Our target is a DUF982 domain-containing protein from the Rhizobium/Agrobacterium group. The site we are looking at is mostly helical, a hydrophobic patch with acidic residues along its edge.

Here is the target's sequence: MYPDLPVFIKPLEVEIDGIDQYRHAETAQDLAAMLLGGKWPKSAGGKFHTALWRSMEAIEWYVDADTARAAFVEAAHEVGMHVLPDDMAEIKKAS

And here is our starting design, a minibinder of 82 residues: MSLKERTRAKFKELYRKIMSGKLSREEIEEKIKKFLEEFEEGIKKAPEEEKASLRKLYILRKKFLLRAAEEAIERLEEAAKQ

Predicted structure:
């Protein structure tokens, strides 16, 4: 093979560019890039490492894209970042 | 066994060692360098149609390992202050 094929997830937007500043992701490749990018907080913990592993595994087709997406959402929450649409109800309540 | 599979096992083992806290800074740096050199050599021998995908995987795994190393080294330095 083997062309580098995108591994699509249910799209999300994560608050990684600052307060209320969201970035779009639609592939496991996008998730990995965000986790490894300079904007991800260095205070990351175990959820961050799990999300990286699941994203890498999804890119290599060892796990479902949904598994990587779920782990990514937990990693975002671990460092205080909101995810849309997942956190919409919580965000509306706080506003 | 494909290059992806061979290097995946080594990548997982190396990550676990780095995060274990049992490697010194020098050991971490040496093992990452050796892993990346081996992976790069494998890419040079791979079919041309696979090289772009393998190079993207190389970059991701390299960044992953360097991020783990940064955390492990910071923990070693913090322990030394106590």
């Amino acid at each position: 093979m083997y062309p580098d094929l995108p591994v699509f997830i249910k799209p999300l937007e994560v608050e990684i560019d600052g307060i209320d500043q969201y970035r779009h992701a639609e592939t496991a490749q996008d998730l990995a890039a965000m986790l490894l990018g300079g904007k991800w907080p260095k205070s990351a913990g175990g959820k961050f490492h799990t999300a990286l592993w699941r994203s890498m595994e999804a890119i290599e087709w060892y796990v479902d894209a949904d598994t990587a997406r779920a782990a990514f959402v937990e990693a975002a929450h671990e460092v205080g970042m909101h995810v849309l649409p997942d956190d919409m109800a919580e965000i509306k309540k706080a506003s | 066994m494909s290059l992806k599979e061979r290097t995946r096992a080594k990548f997982k083992e190396l990550y676990r060692k780095i995060m274990s806290g049992k490697l010194s800074r020098e050991e971490i740096e040496e093992k990452i360098k050796k892993f990346l050199e081996e992976f790069e050599e494998g890419i040079k021998k791979a079919p041309e149609e696979e090289k772009a995908s393998l190079r993207k995987l190389y970059i991701l795994r390299k960044k992953f390992l360097l991020r783990a190393a940064e955390e492990a080294i910071e923990r070693l330095e913090e322990a030394a202050k106590q």

The structures are models, and every effect on binding is a computed estimate that no experiment has checked.

The patch includes the target's L36, L52, W53 and M56, with H49 and the acidic D4, E57 and E60 around it. The binder meets it with two helices. Helix 1 lays F11, K12 and Y15 against target W53, while helix 3 brings L60 and F64 onto target M56. Each variant is made from the best design so far, which we'll call the working design, and is compared with it.

We begin on binder helix 3 with R67M, E70W and E71N. R67 rests against the target's F48, E70 forms a salt bridge with target K42, and E71 hydrogen-bonds to target H49. Computed binding goes down sharply. The variant cannot be placed on the target with confidence, so we have no new contacts to read. Giving up neighboring polar interactions may be the cost, though we cannot separate the substitutions.

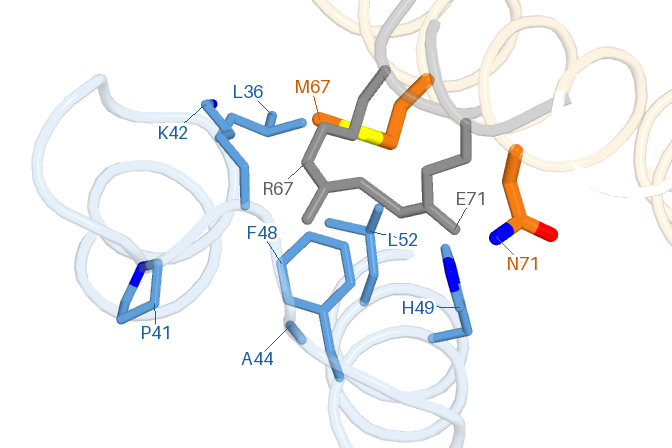
Binder R67M and E71N near target K42, F48 and H49, with old side chains in gray, new ones in orange and target residues in blue. The close-ups each come from a single predicted structure, whose polar contacts are dashed; a bond that most other predictions lack is treated as absent in the text.

Next come K4R, R61K and F64Y. On helix 1, K4 only grazes the target's E60. On helix 3, R61 makes a salt bridge with that glutamate, and F64 sits on target L52, W53 and M56. Computed binding goes up sharply, and this becomes the working design.

R4 now lies against target P3, and K61 keeps the salt bridge while also leaning on target M56. Y64 contacts the target's L36, L52 and M56, with hydrogen bonds to the backbone of the latter two. Other contacts rearrange, with binder R8 losing a salt bridge to target E57. Broader coverage of the patch could explain the gain, but the credit belongs to the set.

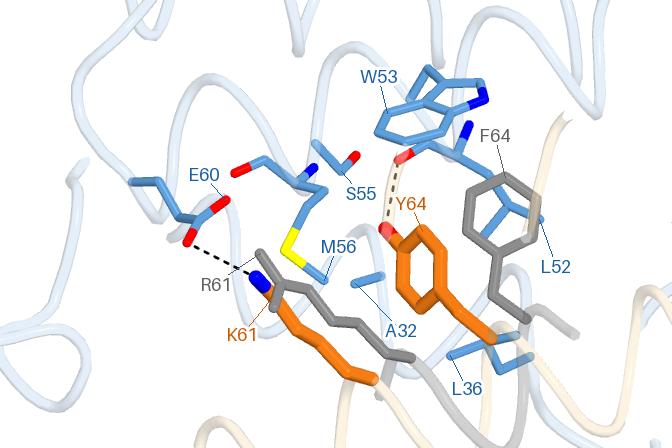
Binder F64Y and R61K beside target L36, L52, W53, M56 and E60.

Now take E70K alone, which reverses the charge of the binder residue paired with target K42. It is predicted to be very harmful. K70 finds no lasting partner, and binder R8 comes off target E60. Presumably an attraction to the target's lysine has given way to repulsion.

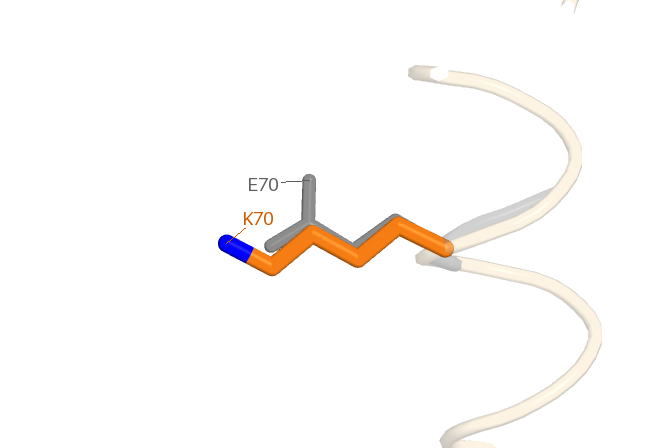
Binder E70K, with the earlier binder laid onto the new pose and no target residue near enough to draw.

This variant combines F11I, L60I and K61Q. All three original residues touch the target's M56; F11 also meets target W53, and K61 pairs with target E60. Computed binding goes down a long way, and no reliable arrangement of the complex emerges. Isoleucine branches close to the backbone and may fit poorly around that methionine, while neutral glutamine cannot form a salt bridge. Either change in chemistry could matter.

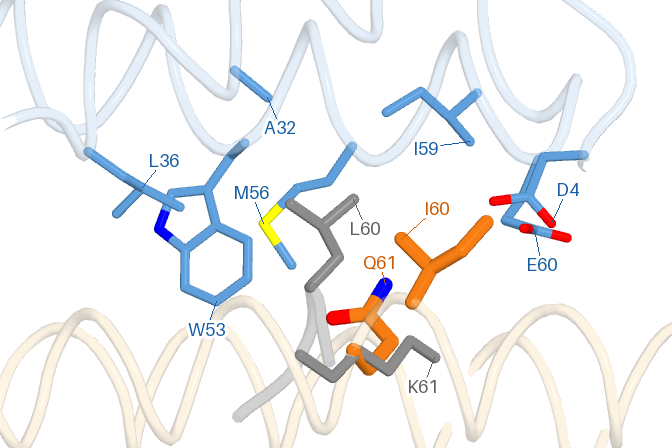
Binder L60I and K61Q near target W53, M56, I59 and E60.

What about R8V, S53K and L57V? In the working design, R8 lies along target E60 and Y62, S53 brushes target P3 and D4, and L57 rests on that same proline. Together they are predicted to be very harmful. Where the binder would sit is uncertain. The valines may be too short to reach the old partners, and the lysine may crowd the target's N-terminal end.

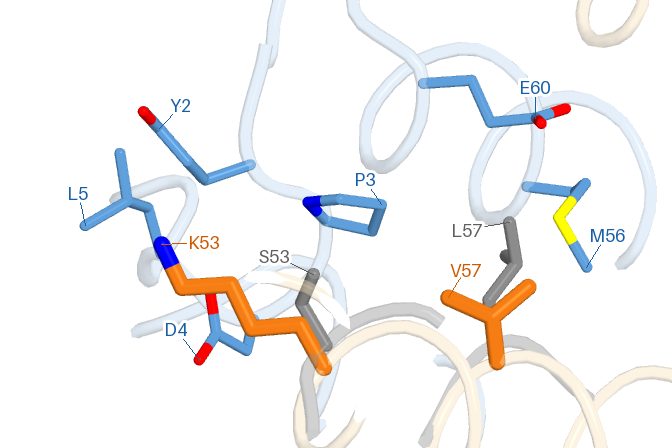
Binder L57V and S53K, laid onto the earlier design's pose, near target P3, D4, M56 and E60.

We turn to L57F, E70Q and E71Y, replacing residues that contact the target's P3, K42 and H49, respectively. Computed binding goes down steeply. The binder shifts, with F57 settling on target E60, and neither Q70 nor Y71 holds a contact. Binder Y15 also loses its hydrogen bond to target H49. New contacts appear at target S55 and W61, but they seem a poor exchange for the polar ones lost.

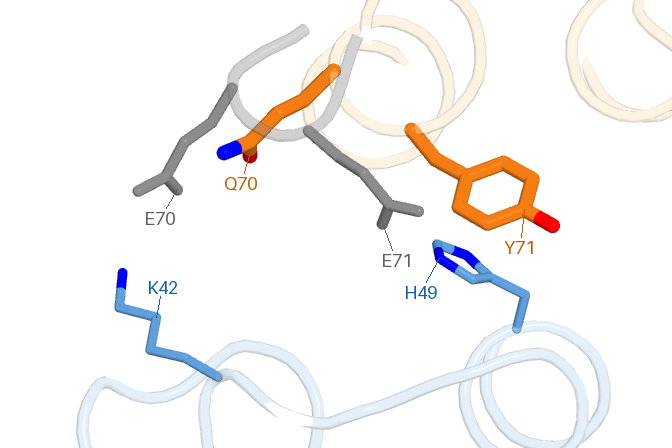
Binder E71Y and E70Q with target K42 and H49.

E70S puts a small, neutral side chain in place of the glutamate that bridges to target K42. The substitution is predicted to be harmful. S70 has no stable contact, although binder Y64 picks up target A32. Serine costs less than lysine did, which suggests that losing the negative charge hurts and reversing it hurts more.

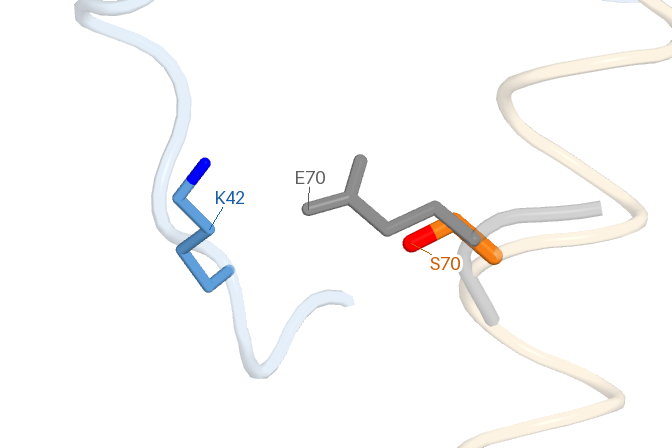
Binder E70S beside target K42.

With Y64M we replace the tyrosine that sits on target L36, L52 and M56 and hydrogen-bonds to the target's backbone. Computed binding goes up, and we carry M64 forward in the working design.

Methionine loses the hydrogen bonds but touches all of those residues and target W53 as well. Elsewhere, binder R4 hydrogen-bonds to the backbone of target E60, binder L57 returns to that glutamate, and binder R8 leaves it and regains its salt bridge with target E57. A flexible, unbranched, nonpolar chain probably follows this surface better than a rigid ring carrying a hydroxyl.

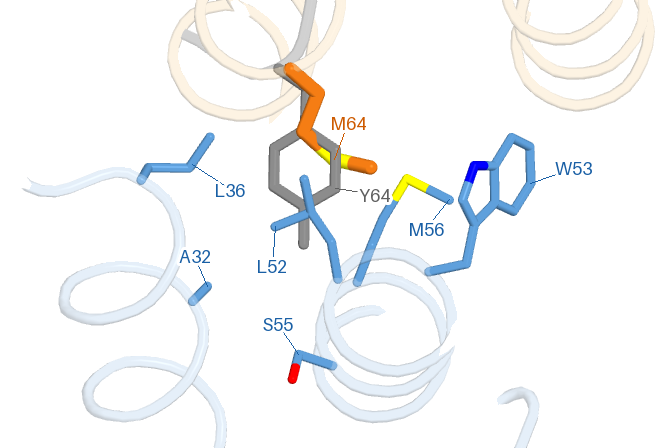
Binder Y64M among target L36, L52, W53 and M56.

Consider R8S, M19L and E74A. R8 pairs with target E57 and leans on target Y62, M19 touches target H49, and E74 has no regular partner on the target. Here computed binding goes down. S8 hydrogen-bonds to target E60 and still meets the tyrosine, L19 stays on the histidine, and A74 remains unengaged. Losing the long, charged arginine is a plausible cause, though this variant does not isolate it.

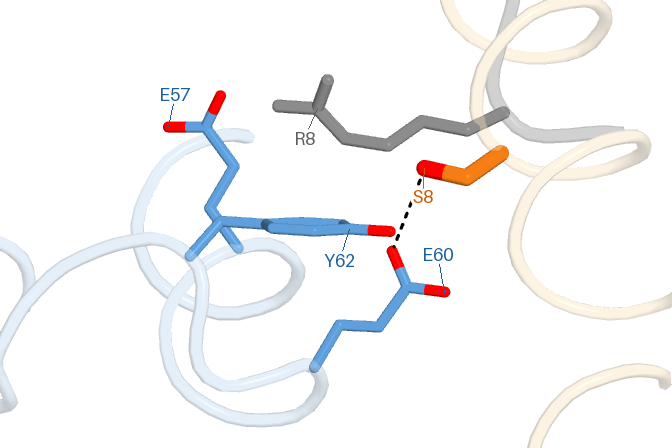
Binder R8S with target E57, E60 and Y62.

The next substitutions are K12G, E13K and S53T. K12 lies across target W53, E13 makes no consistent contact, and S53 now sits against target M1, P3 and D4. The combination is predicted to be very harmful. G12 hardly reaches the tryptophan, K13 stays free, and T53 gives up target M1 while hydrogen-bonding to the backbone of target D4. Glycine is a reasonable suspect, since it removes a contacting side chain and tends to destabilize helices, but the others may contribute.

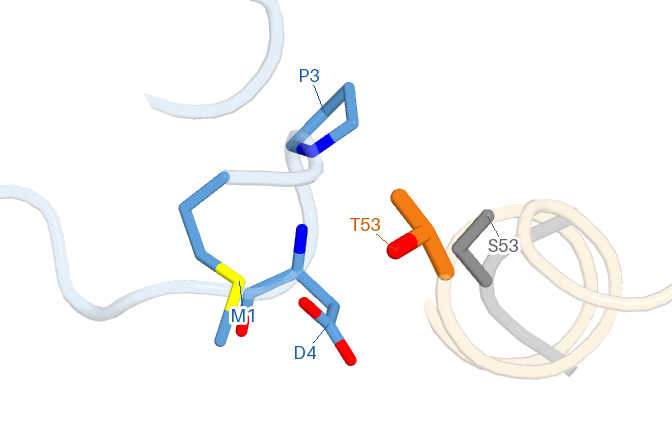
Binder S53T beside target M1, P3 and D4.

A52L enlarges a residue on binder helix 3 that has no settled contact with the target. It is predicted to be harmless, with computed binding about the same, and the working design keeps its alanine. The leucine just skims target D4, probably burying too little surface to matter.

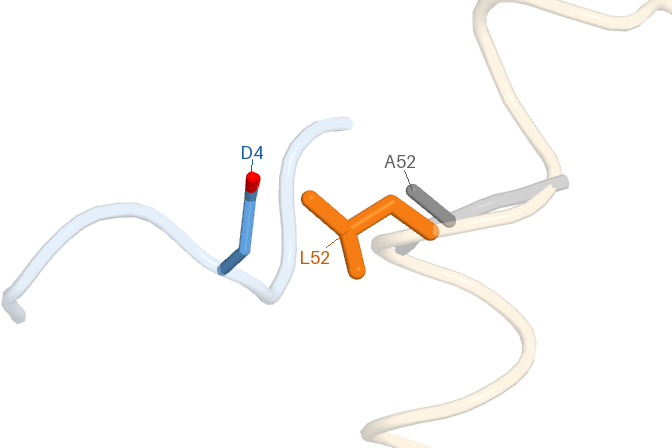
Binder A52L next to target D4.

Now we have Y15W, E50D and M64L. Y15 rests on target H49 and W53 and hydrogen-bonds to the histidine, E50 is in glancing contact with target M1, and M64 spans the hydrophobic patch. Computed binding goes down heavily, and the modeled placement is too uncertain to interpret. Tryptophan lacks tyrosine's hydroxyl, and leucine branches where methionine is slender, so either might spoil the fit.

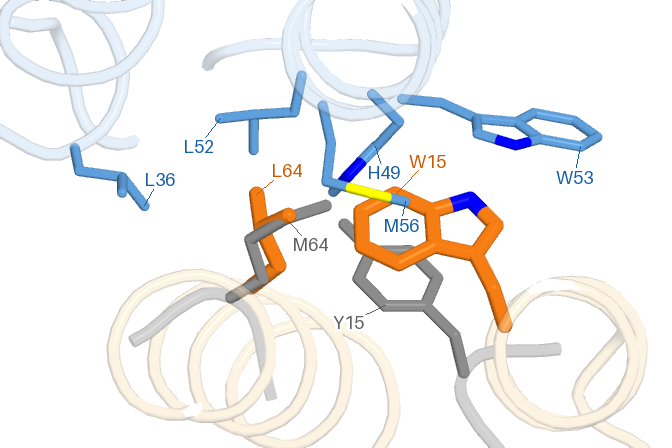
Binder M64L and Y15W among target L36, H49, L52, W53 and M56.

Another variant joins M64L with K61L and R67K. Flanking M64 on the patch, K61 touches target M56 and pairs with target E60, while R67 lies on target L36 and F48. This set is predicted to be very harmful. Again we have no trustworthy complex to inspect. Leucine at 61 cannot keep the salt bridge, and leucine at 64 is common to both of these losses, but we haven't seen either alone.

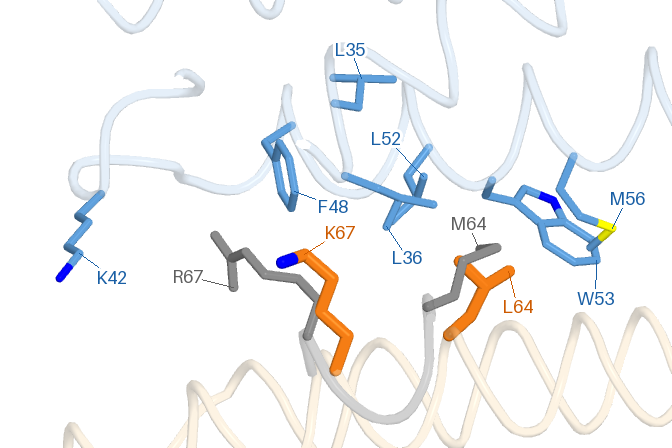
Binder M64L and R67K near target L36, F48, L52, W53 and M56.

Let's look at S53D, K56M and K63L. S53 contacts the target's M1, P3 and D4, K56 forms a salt bridge with that aspartate, and K63 leans on target L36. Computed binding goes down by a wide margin. L63 keeps its contact, but M56 of the binder merely grazes target P3, and binder R4 loses its backbone hydrogen bond. D53 hydrogen-bonds to the backbone of target D4 while bringing the two negative charges close. The likely trouble is that attraction around that aspartate has become repulsion.

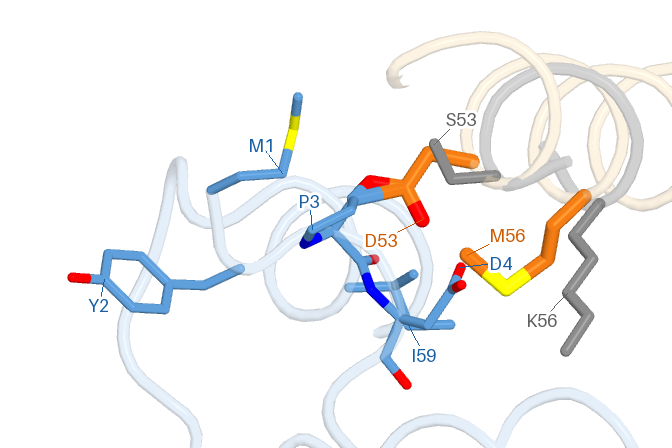
Binder S53D and K56M near target M1, P3 and D4.

E71D keeps the charge and removes one methylene from the side chain that hydrogen-bonds to target H49. The prediction is that it is very harmful. D71 still makes the bond, yet binder M64 and R67 both leave target L36, and binder R4 loses its bond to target E60. Perhaps the shorter side chain reaches the histidine only by drawing the binder out of position.

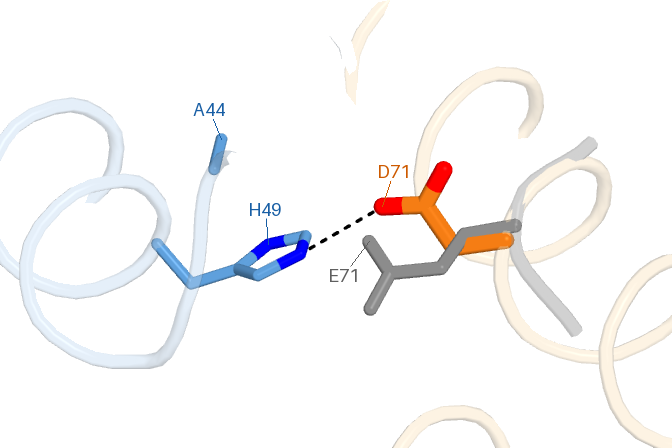
Binder E71D with target A44 and H49.

Here is R8S by itself, replacing the arginine that engages target E57 and Y62. Computed binding goes down. Serine makes only faint contact with target E60 and Y62, apparently lacking the reach or the charge this spot favors. That could also account for the earlier loss when it came with M19L and E74A.

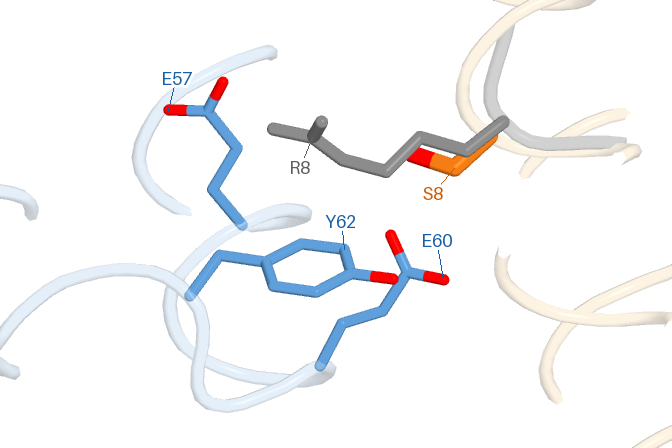
Binder R8S as a single substitution, near target E57, E60 and Y62.

R8K exchanges the same arginine, with its salt bridge to target E57 and its contact with target Y62, for lysine. Computed binding is essentially unchanged, and R8 stays in the working design. K8 lies on the tyrosine without forming the salt bridge. Set beside serine, this suggests that a long, positive side chain matters more than that particular pairing.

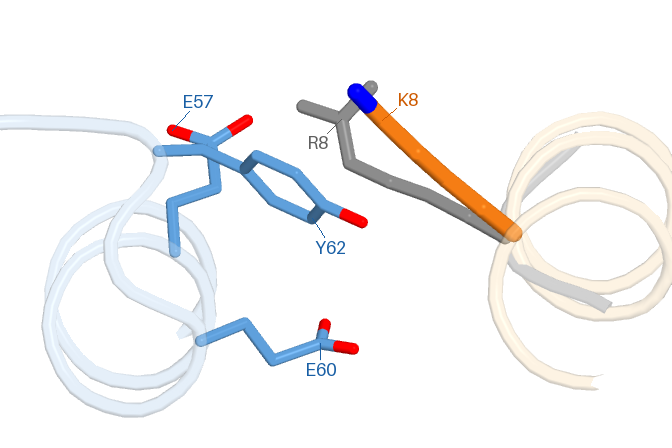
Binder R8K near target E57, E60 and Y62.

L60T puts threonine where the binder's leucine rests on target M56. This substitution is predicted to be very harmful. T60 still touches the methionine, but binder F11 no longer does, and binder R67 slips off target L36. A smaller, more polar residue probably fills the center less well, and the surrounding contacts loosen with it.

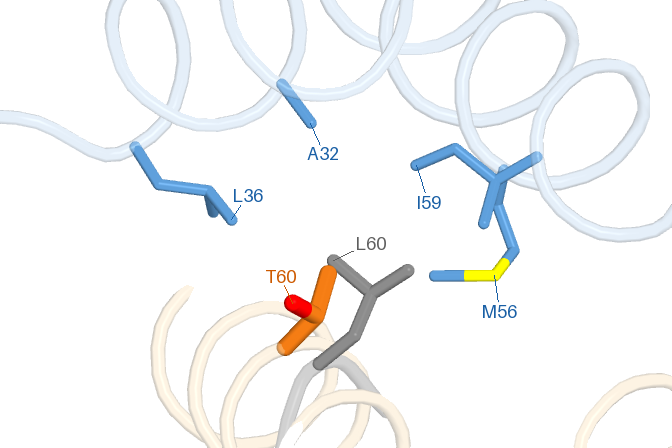
Binder L60T among target A32, L36, M56 and I59.

The best design overall is therefore the one we reached with Y64M. It differs from the start by K4R, R61K and F64M, its computed binding is far higher, and its interface is modeled with confidence.

Here is its sequence: MSLRERTRAKFKELYRKIMSGKLSREEIEEKIKKFLEEFEEGIKKAPEEEKASLRKLYILKKKMLLRAAEEAIERLEEAAKQ

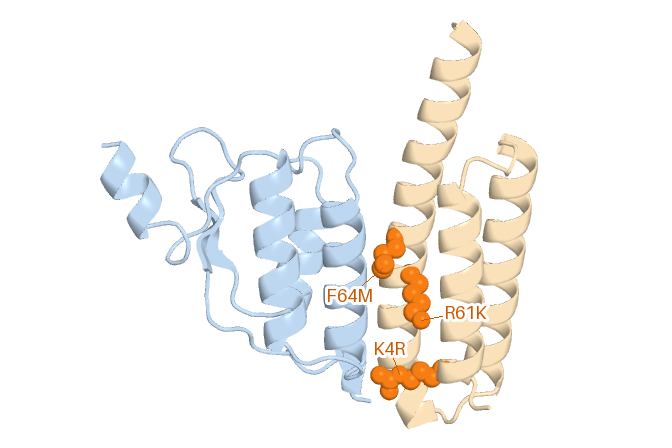
The whole final complex, with the target pale blue, the binder pale orange, and the side chains of K4R, R61K and F64M as orange spheres.

So what does this target want from a binder? At the center, the predictions favor close nonpolar cover of the target's L36, L52, W53 and M56. The binder supplies it with F11, L60 and M64, and single substitutions support leucine over threonine at 60 and methionine over tyrosine at 64. Binder K12 and Y15 add cover for the tryptophan, and R67 lies on target L36 and F48, though these were changed only in combinations.

Around the edge, the predictions favor complementary charge and sufficient reach. That means arginine or lysine at binder position 8, and full-length glutamate at 71 for target H49. Glutamate is also favored at 70, although its salt bridge to target K42 shows up in the earlier designs and is not among the final contacts. With less direct evidence, they favor positive residues at binder position 56, facing target D4, and at 4 and 61, facing target E60.

The changes they discourage are shortening the side chains at binder positions 8, 60 and 71, making 70 positive, and probably placing an acid beside target D4 or a glycine over target W53. And a substitution that keeps its own contact can still lower computed binding, so always look at what happens to the rest of the interface.